The binder covers one face of a pyridoxamine 5'-phosphate oxidase family protein from Bacteroidota. That surface is made of a long helix, the strands beside it and several loops, and it mixes hydrophobic patches with charged side chains. The binder is a 69-residue minibinder that meets it mainly with its second and third helices. All the structures here are computed, so read every effect on binding as a prediction rather than a measurement.

Target sequence, possibly one domain of the protein: MIKNLNTDGCLKLLGENYIGRLGFVSGQSPCVIPITYFHDAEEKCIISYSFIGHKLESMRRFPAVSLQVDNIADVHHWQSVLIQGRFEELKGSTAKKYLHKFAQGVQKIIEDRKDGNPKSISDFSANITGKEAPVAYLIRINNISGKYRESK

Starting binder: GDEELEKLSPKKRKAYLRVRKAFREVVKDGDEKYERTGEMTEEEIEADVAEMMLALAGAFNFAAELLSQ

A model of the two together, with the target as the first chain:
């Protein structure tokens, strides 16, 4: 039976992972791409970065975004969390502060999981040589909801 | 705890340790940059931010390449 994941369950799933699926609007089309993130529970935000490109420009124009994170073993055993929030671009010392938190947070997750297969997914649309610096940003969380299923 | 590392295959353990080292170096460099922030110009802060993000992206790409072997 599918049930609602409570607040603690949502926060746990968010805090144990650093890969999610970012939803944003490009013109009149919904888009979903994978990103690397860190959930700052104290500041109620998602920290990430993006290379300059279509995704970043779309979020600047229409800042309503979503993030989906899951753990799916099979059709009978899974958890999923949806975050709805607002894009906020970071600059200066504020960007440095949150990027520091991001680096420390992801490092801890990798060490806790003993993850020998981490993935970096920060700008899926980029076929760029990587000459330009990425931009740090937040998702200010407006709503967190989750669902899960476990076998009977 | 290194007991859990012993449970990984030798290939996975080696990959994990290299990934861990790469991220530890990024964080150490970022800690040093962060501690100097109060004495820096806006341009210097932006340069530090850009370097930190590129280092993070590099560490993730390195880990992905290592594990695709």

Mutations are always in the binder. Each trial is compared with the parent, the best design up to that point.

## Trial 1: positions 16 and 50

What happens with Y to D at position 16 and A to W at position 50? The pair gives a predicted loss. In the parent, Y16 in helix 2 rests against the target's I110, E111 and K114, while A50 in helix 3 only grazes the target's A133. The variant has no reliable pose. Losing a ring and adding bulk in a close spot are both possible causes.

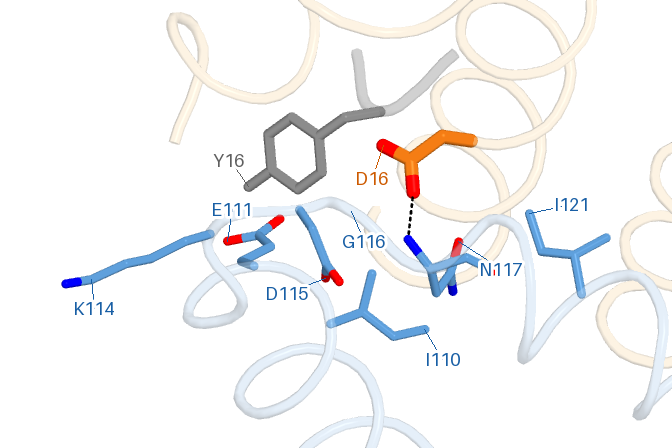
Y to D at position 16 near the target's I110, E111 and K114, with the old side chain gray, the new one orange and target residues blue. Dashes in these pictures mark polar contacts in a single prediction; a bond that most other predictions lack is treated as absent in the text.

## Trial 2: positions 4 and 24

How does the binder take E to A at position 4 and R to M at position 24? It comes out behind in the prediction. E4 in helix 1 lies against the target's K114, and R24 in helix 2 touches Q107 and forms a salt bridge with E111. Neither replacement is charged, which may matter, but the new pose is too uncertain to tell.

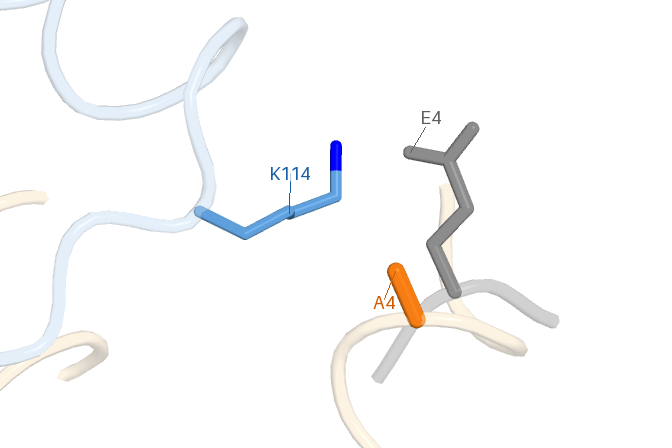
E to A at position 4 beside the target's K114, with the variant laid onto the earlier design's pose.

## Trial 3: position 5

Does L to K at position 5 make a difference? Predicted binding stays about level, and the parent is kept. L5 in helix 1 leans on the target's K114, whereas the lysine finds no lasting contact. That interaction appears dispensable.

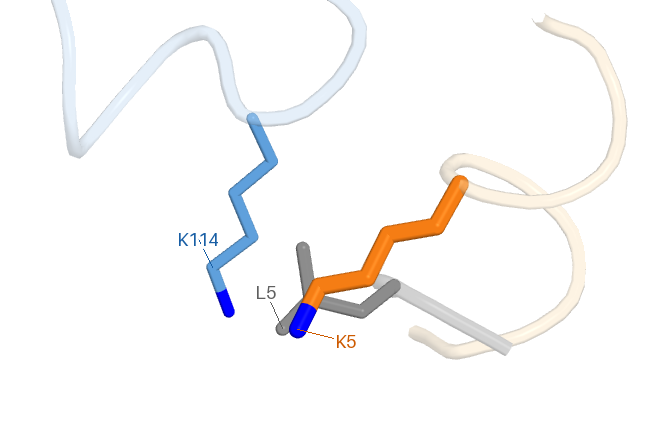
L to K at position 5, with the target's K114.

## Trial 4: positions 24 and 37

What about R to N at position 24 with T to S at position 37? The result is a predicted loss. Asparagine lacks the length and charge that let R24 pair with the target's E111. Serine keeps the hydroxyl of T37, a loop residue hydrogen-bonded to the target's K96, but drops its methyl. With no dependable pose, either could be responsible.

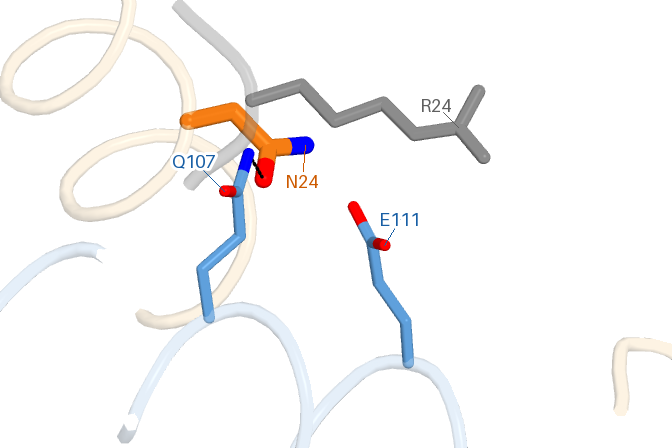
R to N at position 24, with the target's Q107 and E111.

## Trial 5: positions 4, 27 and 63

Where do E to D at position 4, V to N at position 27 and A to M at position 63 leave the design? Far behind in the prediction. V27 in helix 2 nestles against the target's A103, Q104 and Q107, so a polar amide may fit poorly there. However, E4 by the target's K114 also shortens, A63 near its P118 grows, and the variant cannot be placed with confidence.

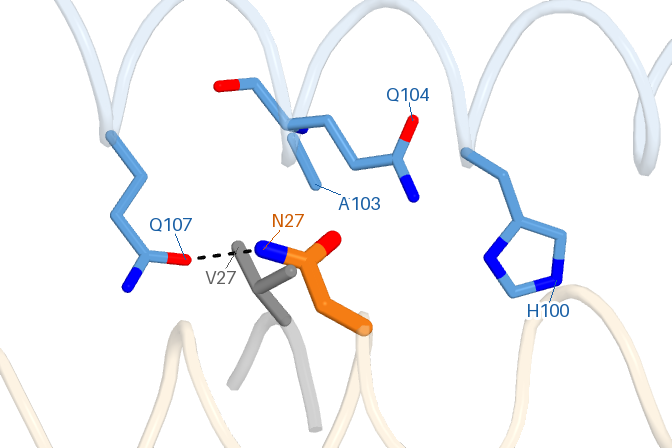
V to N at position 27, with the target's H100, A103, Q104 and Q107.

## Trial 6: position 34

What does Y to F at position 34 do? The prediction is essentially unchanged, so the parent stays. Both rings, on helix 2, lie against the target's K97 and H100, suggesting that the tyrosine hydroxyl adds little.

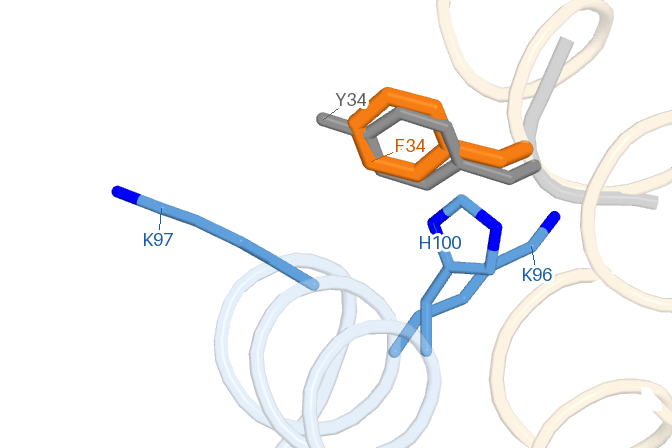
Y to F at position 34, with the target's K96, K97 and H100.

## Trial 7: position 30

How does G to L at position 30 fare? It brings a large predicted gain and becomes the parent. The glycine in helix 2 barely reaches the target's H100, and leucine only brushes L99, H100 and A103. Nearby, the binder's Y34 picks up the target's K96, while a few contacts elsewhere fade.

Such light contact does not explain so large an effect. Leucine favors a helix much more than glycine does, so it may steady this stretch while filling space at the interface.

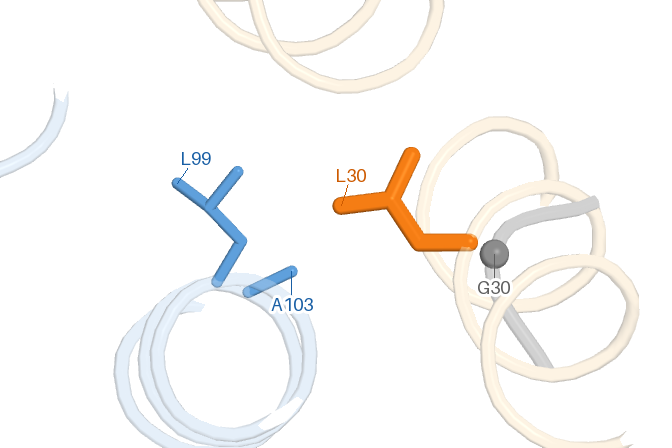
G to L at position 30, with the target's L99 and A103.

## Trial 8: positions 56 and 67

What follows from L to F at position 56 and L to V at position 67, both in helix 3? A large predicted loss. F56 keeps the leucine's contacts with the target's F102 and A103 and adds Y49, while the shorter V67 lets go of the target's P118. The ring may crowd its site, or the end of the helix may lose support.

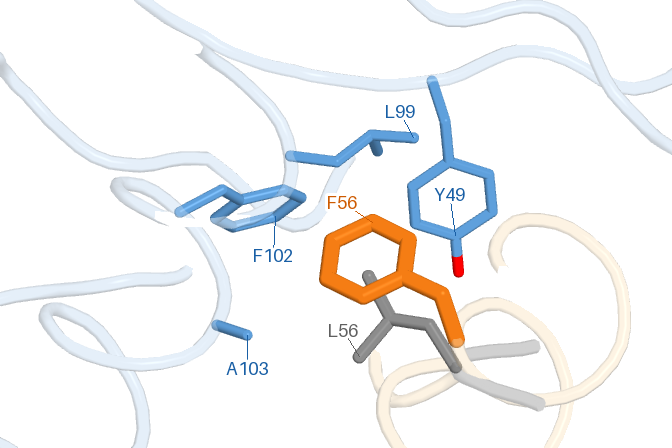
L to F at position 56, with the target's Y49, L99, F102 and A103.

## Trial 9: position 60

And F to K at position 60? This single mutation comes out far behind in the prediction. F60 in helix 3 sits against the target's T36, Y49 and V106. Lysine trades that packing for a hydrogen bond to T36, probably poor compensation for removing a ring and putting a charge in a largely hydrophobic site.

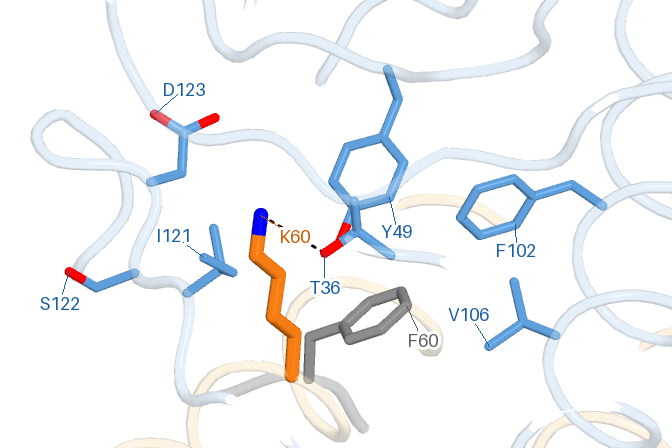
F to K at position 60, with target residues including T36, Y49, F102 and V106.

## Trial 10: positions 40, 53 and 56

What is the effect of M to Q at position 40, M to I at position 53 and L to I at position 56? Together they yield a predicted gain and form the new parent. In the binder's loop, Q40 turns a glancing contact with the target's K96 into a hydrogen bond, although T37 loses its own bond to that lysine.

In helix 3, I53 keeps the target's Y49, L99, P134 and A136 and adds V135, while I56 adds Y49 to F102 and A103. Branched side chains may fit this hydrophobic patch more snugly, but no one mutation can take the credit.

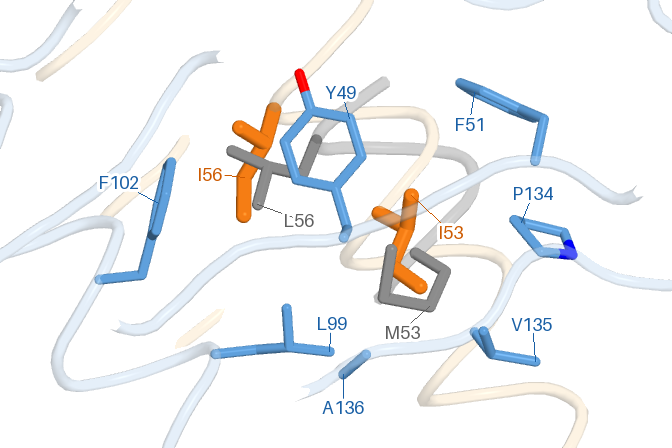
M to I at position 53 and L to I at position 56, with target residues including Y49, L99, F102 and V135.

## Trial 11: positions 20, 48 and 61

How do R to M at position 20, D to Y at position 48 and N to Q at position 61 combine? The predicted loss is large. M20 settles on the target's Q107 and I110, which arginine hardly engaged, and Q61 only skims its I128. Y48 still touches the target's K96 but cannot keep the aspartate's salt bridge. The lost charge pair is a plausible cause, though the whole pose also shifts.

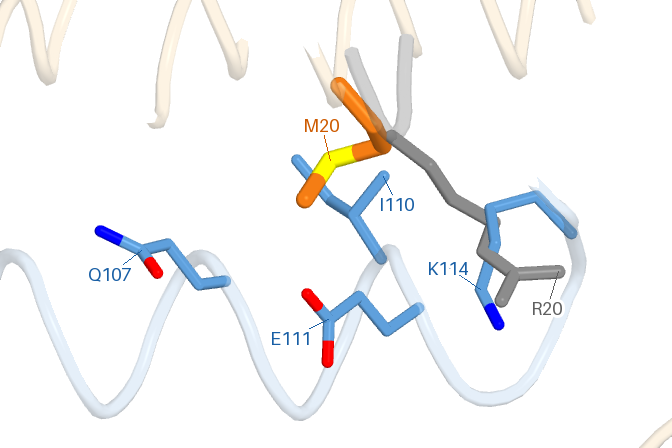
R to M at position 20 near the target's Q107, I110, E111 and K114, with the old binder laid onto the new pose.

## Trial 12: positions 23 and 64

What comes of F to D at position 23 and A to K at position 64? The variant falls far behind in the prediction. F23 in helix 2 covers the target's V106, Q107 and I110, whereas aspartate scarcely reaches Q107. K64 gives up alanine's faint contact with the target's S120 and S122. Uncovering the hydrophobic side of the target helix seems the likelier problem.

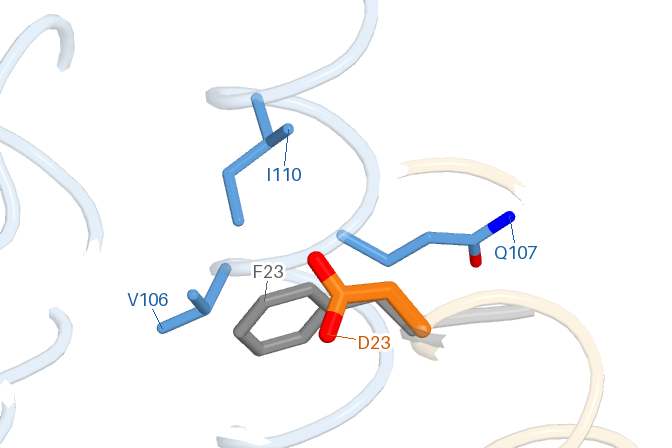
F to D at position 23, with the target's V106, Q107 and I110.

## Trial 13: positions 40, 53 and 61

What if the mutations are Q to Y at position 40, I to E at position 53 and N to K at position 61? They produce a large predicted loss. Y40 forfeits the hydrogen bond to the target's K96, and K61 holds no steady contact. Of the hydrophobic patch under I53, glutamate retains only the target's Y49. A carboxylate probably suits that patch badly, though it is not tested alone.

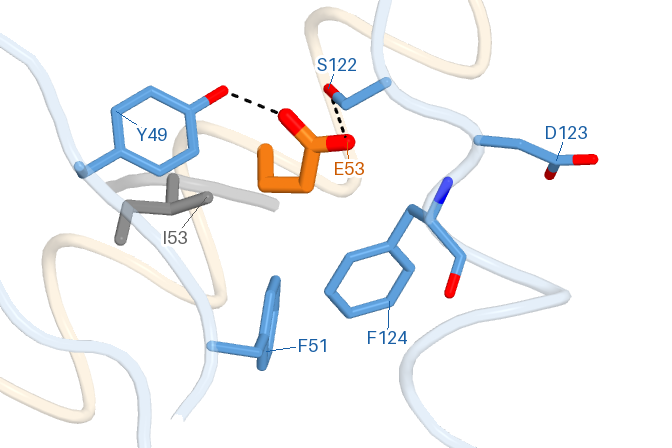
I to E at position 53 near the target's Y49 and F51, with the old binder laid onto the new pose.

## Trial 14: positions 56 and 61

How does I to F at position 56 pair with N to K at position 61? The design comes out behind in the prediction. F56 keeps the target's F102 and A103 but swaps Y49 for V106, as the binder's F23 loses V106 and Q107. K61 again finds no partner. As in trial 8, the ring may be too bulky, but both trials include a second mutation.

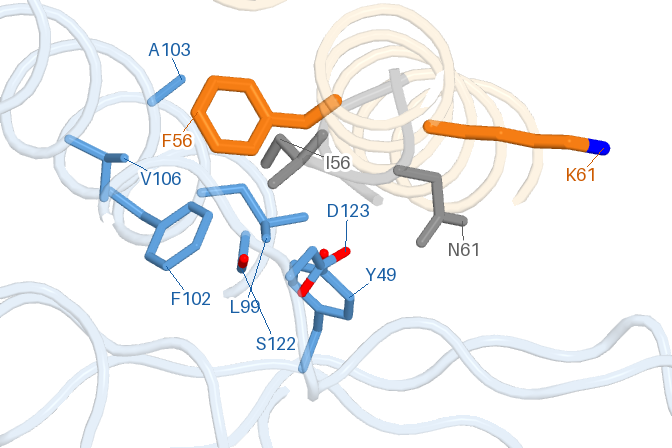
I to F at position 56 and N to K at position 61, with target residues including Y49, F102, V106 and S122.

## Trial 15: positions 24 and 33

What do R to H at position 24 and K to E at position 33 bring? A large predicted loss. H24 loses the salt bridge to the target's E111 and just grazes Q107. E33 loses the backbone hydrogen bond that K33 makes with the target's K96. Every replacement of R24 falls behind, which points to a role for its long, charged side chain, although none is made alone.

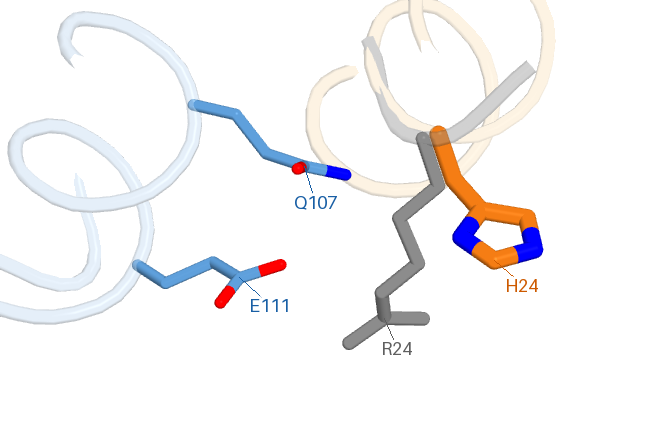
R to H at position 24, with the target's Q107 and E111.

## Trial 16: positions 48 and 64

Where does D to L at position 48 with A to V at position 64 land? Behind the parent in the prediction. L48 still lies against the target's K96 but without a salt bridge, and the binder's K33 loses its bond to that lysine too. V64 gains packing on the target's I121. As in trial 11, removing the acid may cost more than new packing returns.

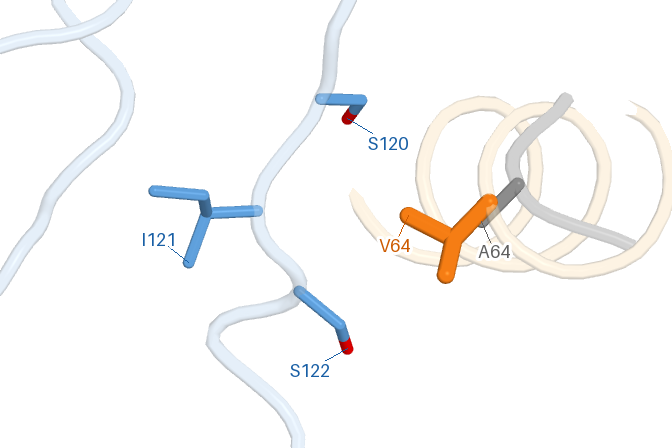
A to V at position 64, with the target's S120, I121 and S122.

## Trial 17: positions 34, 53 and 64

What about Y to F at position 34, I to M at position 53 and A to E at position 64? This set gives a predicted loss. F34 drops the target's K96, M53 drops its V135, and E64 stays as marginal as alanine. Phenylalanine at 34 is neutral in an earlier parent, so suspicion leans toward the other mutations, in keeping with isoleucine fitting better at 53.

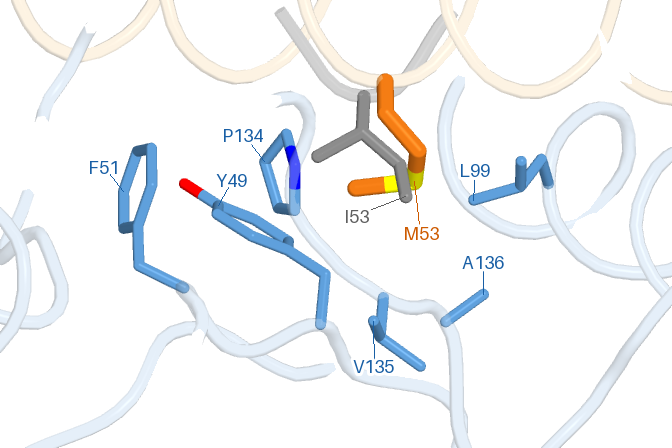
I to M at position 53, with target residues including Y49, L99, P134, V135 and A136.

## Trial 18: positions 47 and 61

How do A to E at position 47 and N to Q at position 61 turn out? The pair comes out ahead in the prediction and is carried forward. Position 47 has no steady target contact before or after, position 61 moves its light touch from the target's I121 and S122 to I128, and the binder's R24 loses Q107. These contacts do not explain the gain. Q61 also appears in the losing trial 11, so it guarantees nothing by itself.

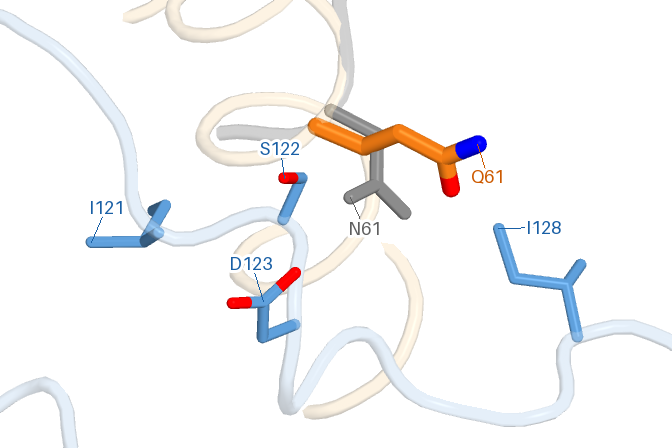
N to Q at position 61, with the target's I121, S122, D123 and I128.

## What this target wants

The best design overall is that of trial 18, far ahead of the start in the prediction and with a confidently modeled interface. It carries L30, Q40, E47, I53, I56 and Q61.

Final binder: GDEELEKLSPKKRKAYLRVRKAFREVVKDLDEKYERTGEQTEEEIEEDVAEMILAIAGAFQFAAELLSQ

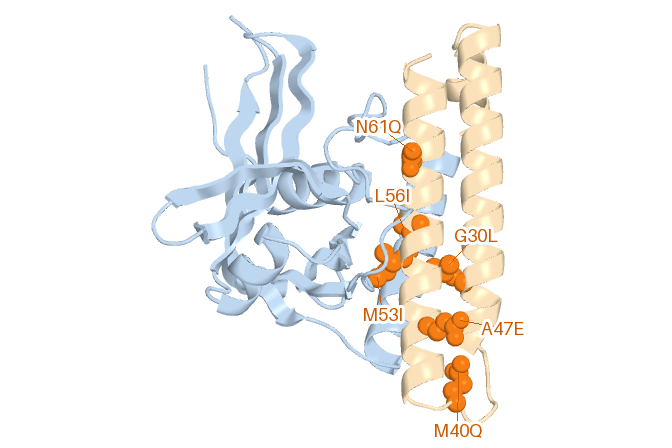
The whole final complex, with the target pale blue, the binder pale orange and side chains that differ from the start as orange spheres.

The predictions favor a hydrophobic center. The binder's F60 lies against the target's Y18, T36, F102, V106 and I121, while F23 and V27 cover the target helix from A103 to I110. Isoleucines at binder positions 53 and 56 suit the patch around the target's Y49, L99 and F102. Leucine in place of glycine at position 30 gives the clearest predicted gain from a single mutation.

Around that center, the predictions favor matched polar groups: the binder's R24 with the target's E111, and its D48 and Q40 with the target's K96. Binder position 34 accepts either aromatic residue tested, and position 5 tolerates lysine.

The firmest thing to avoid is lysine at binder position 60. With less certainty, because the mutations come in combinations, the predictions also disfavor acids at 16, 23 and 53, asparagine at 27, phenylalanine at 56, larger side chains at 64, and removing either salt bridge.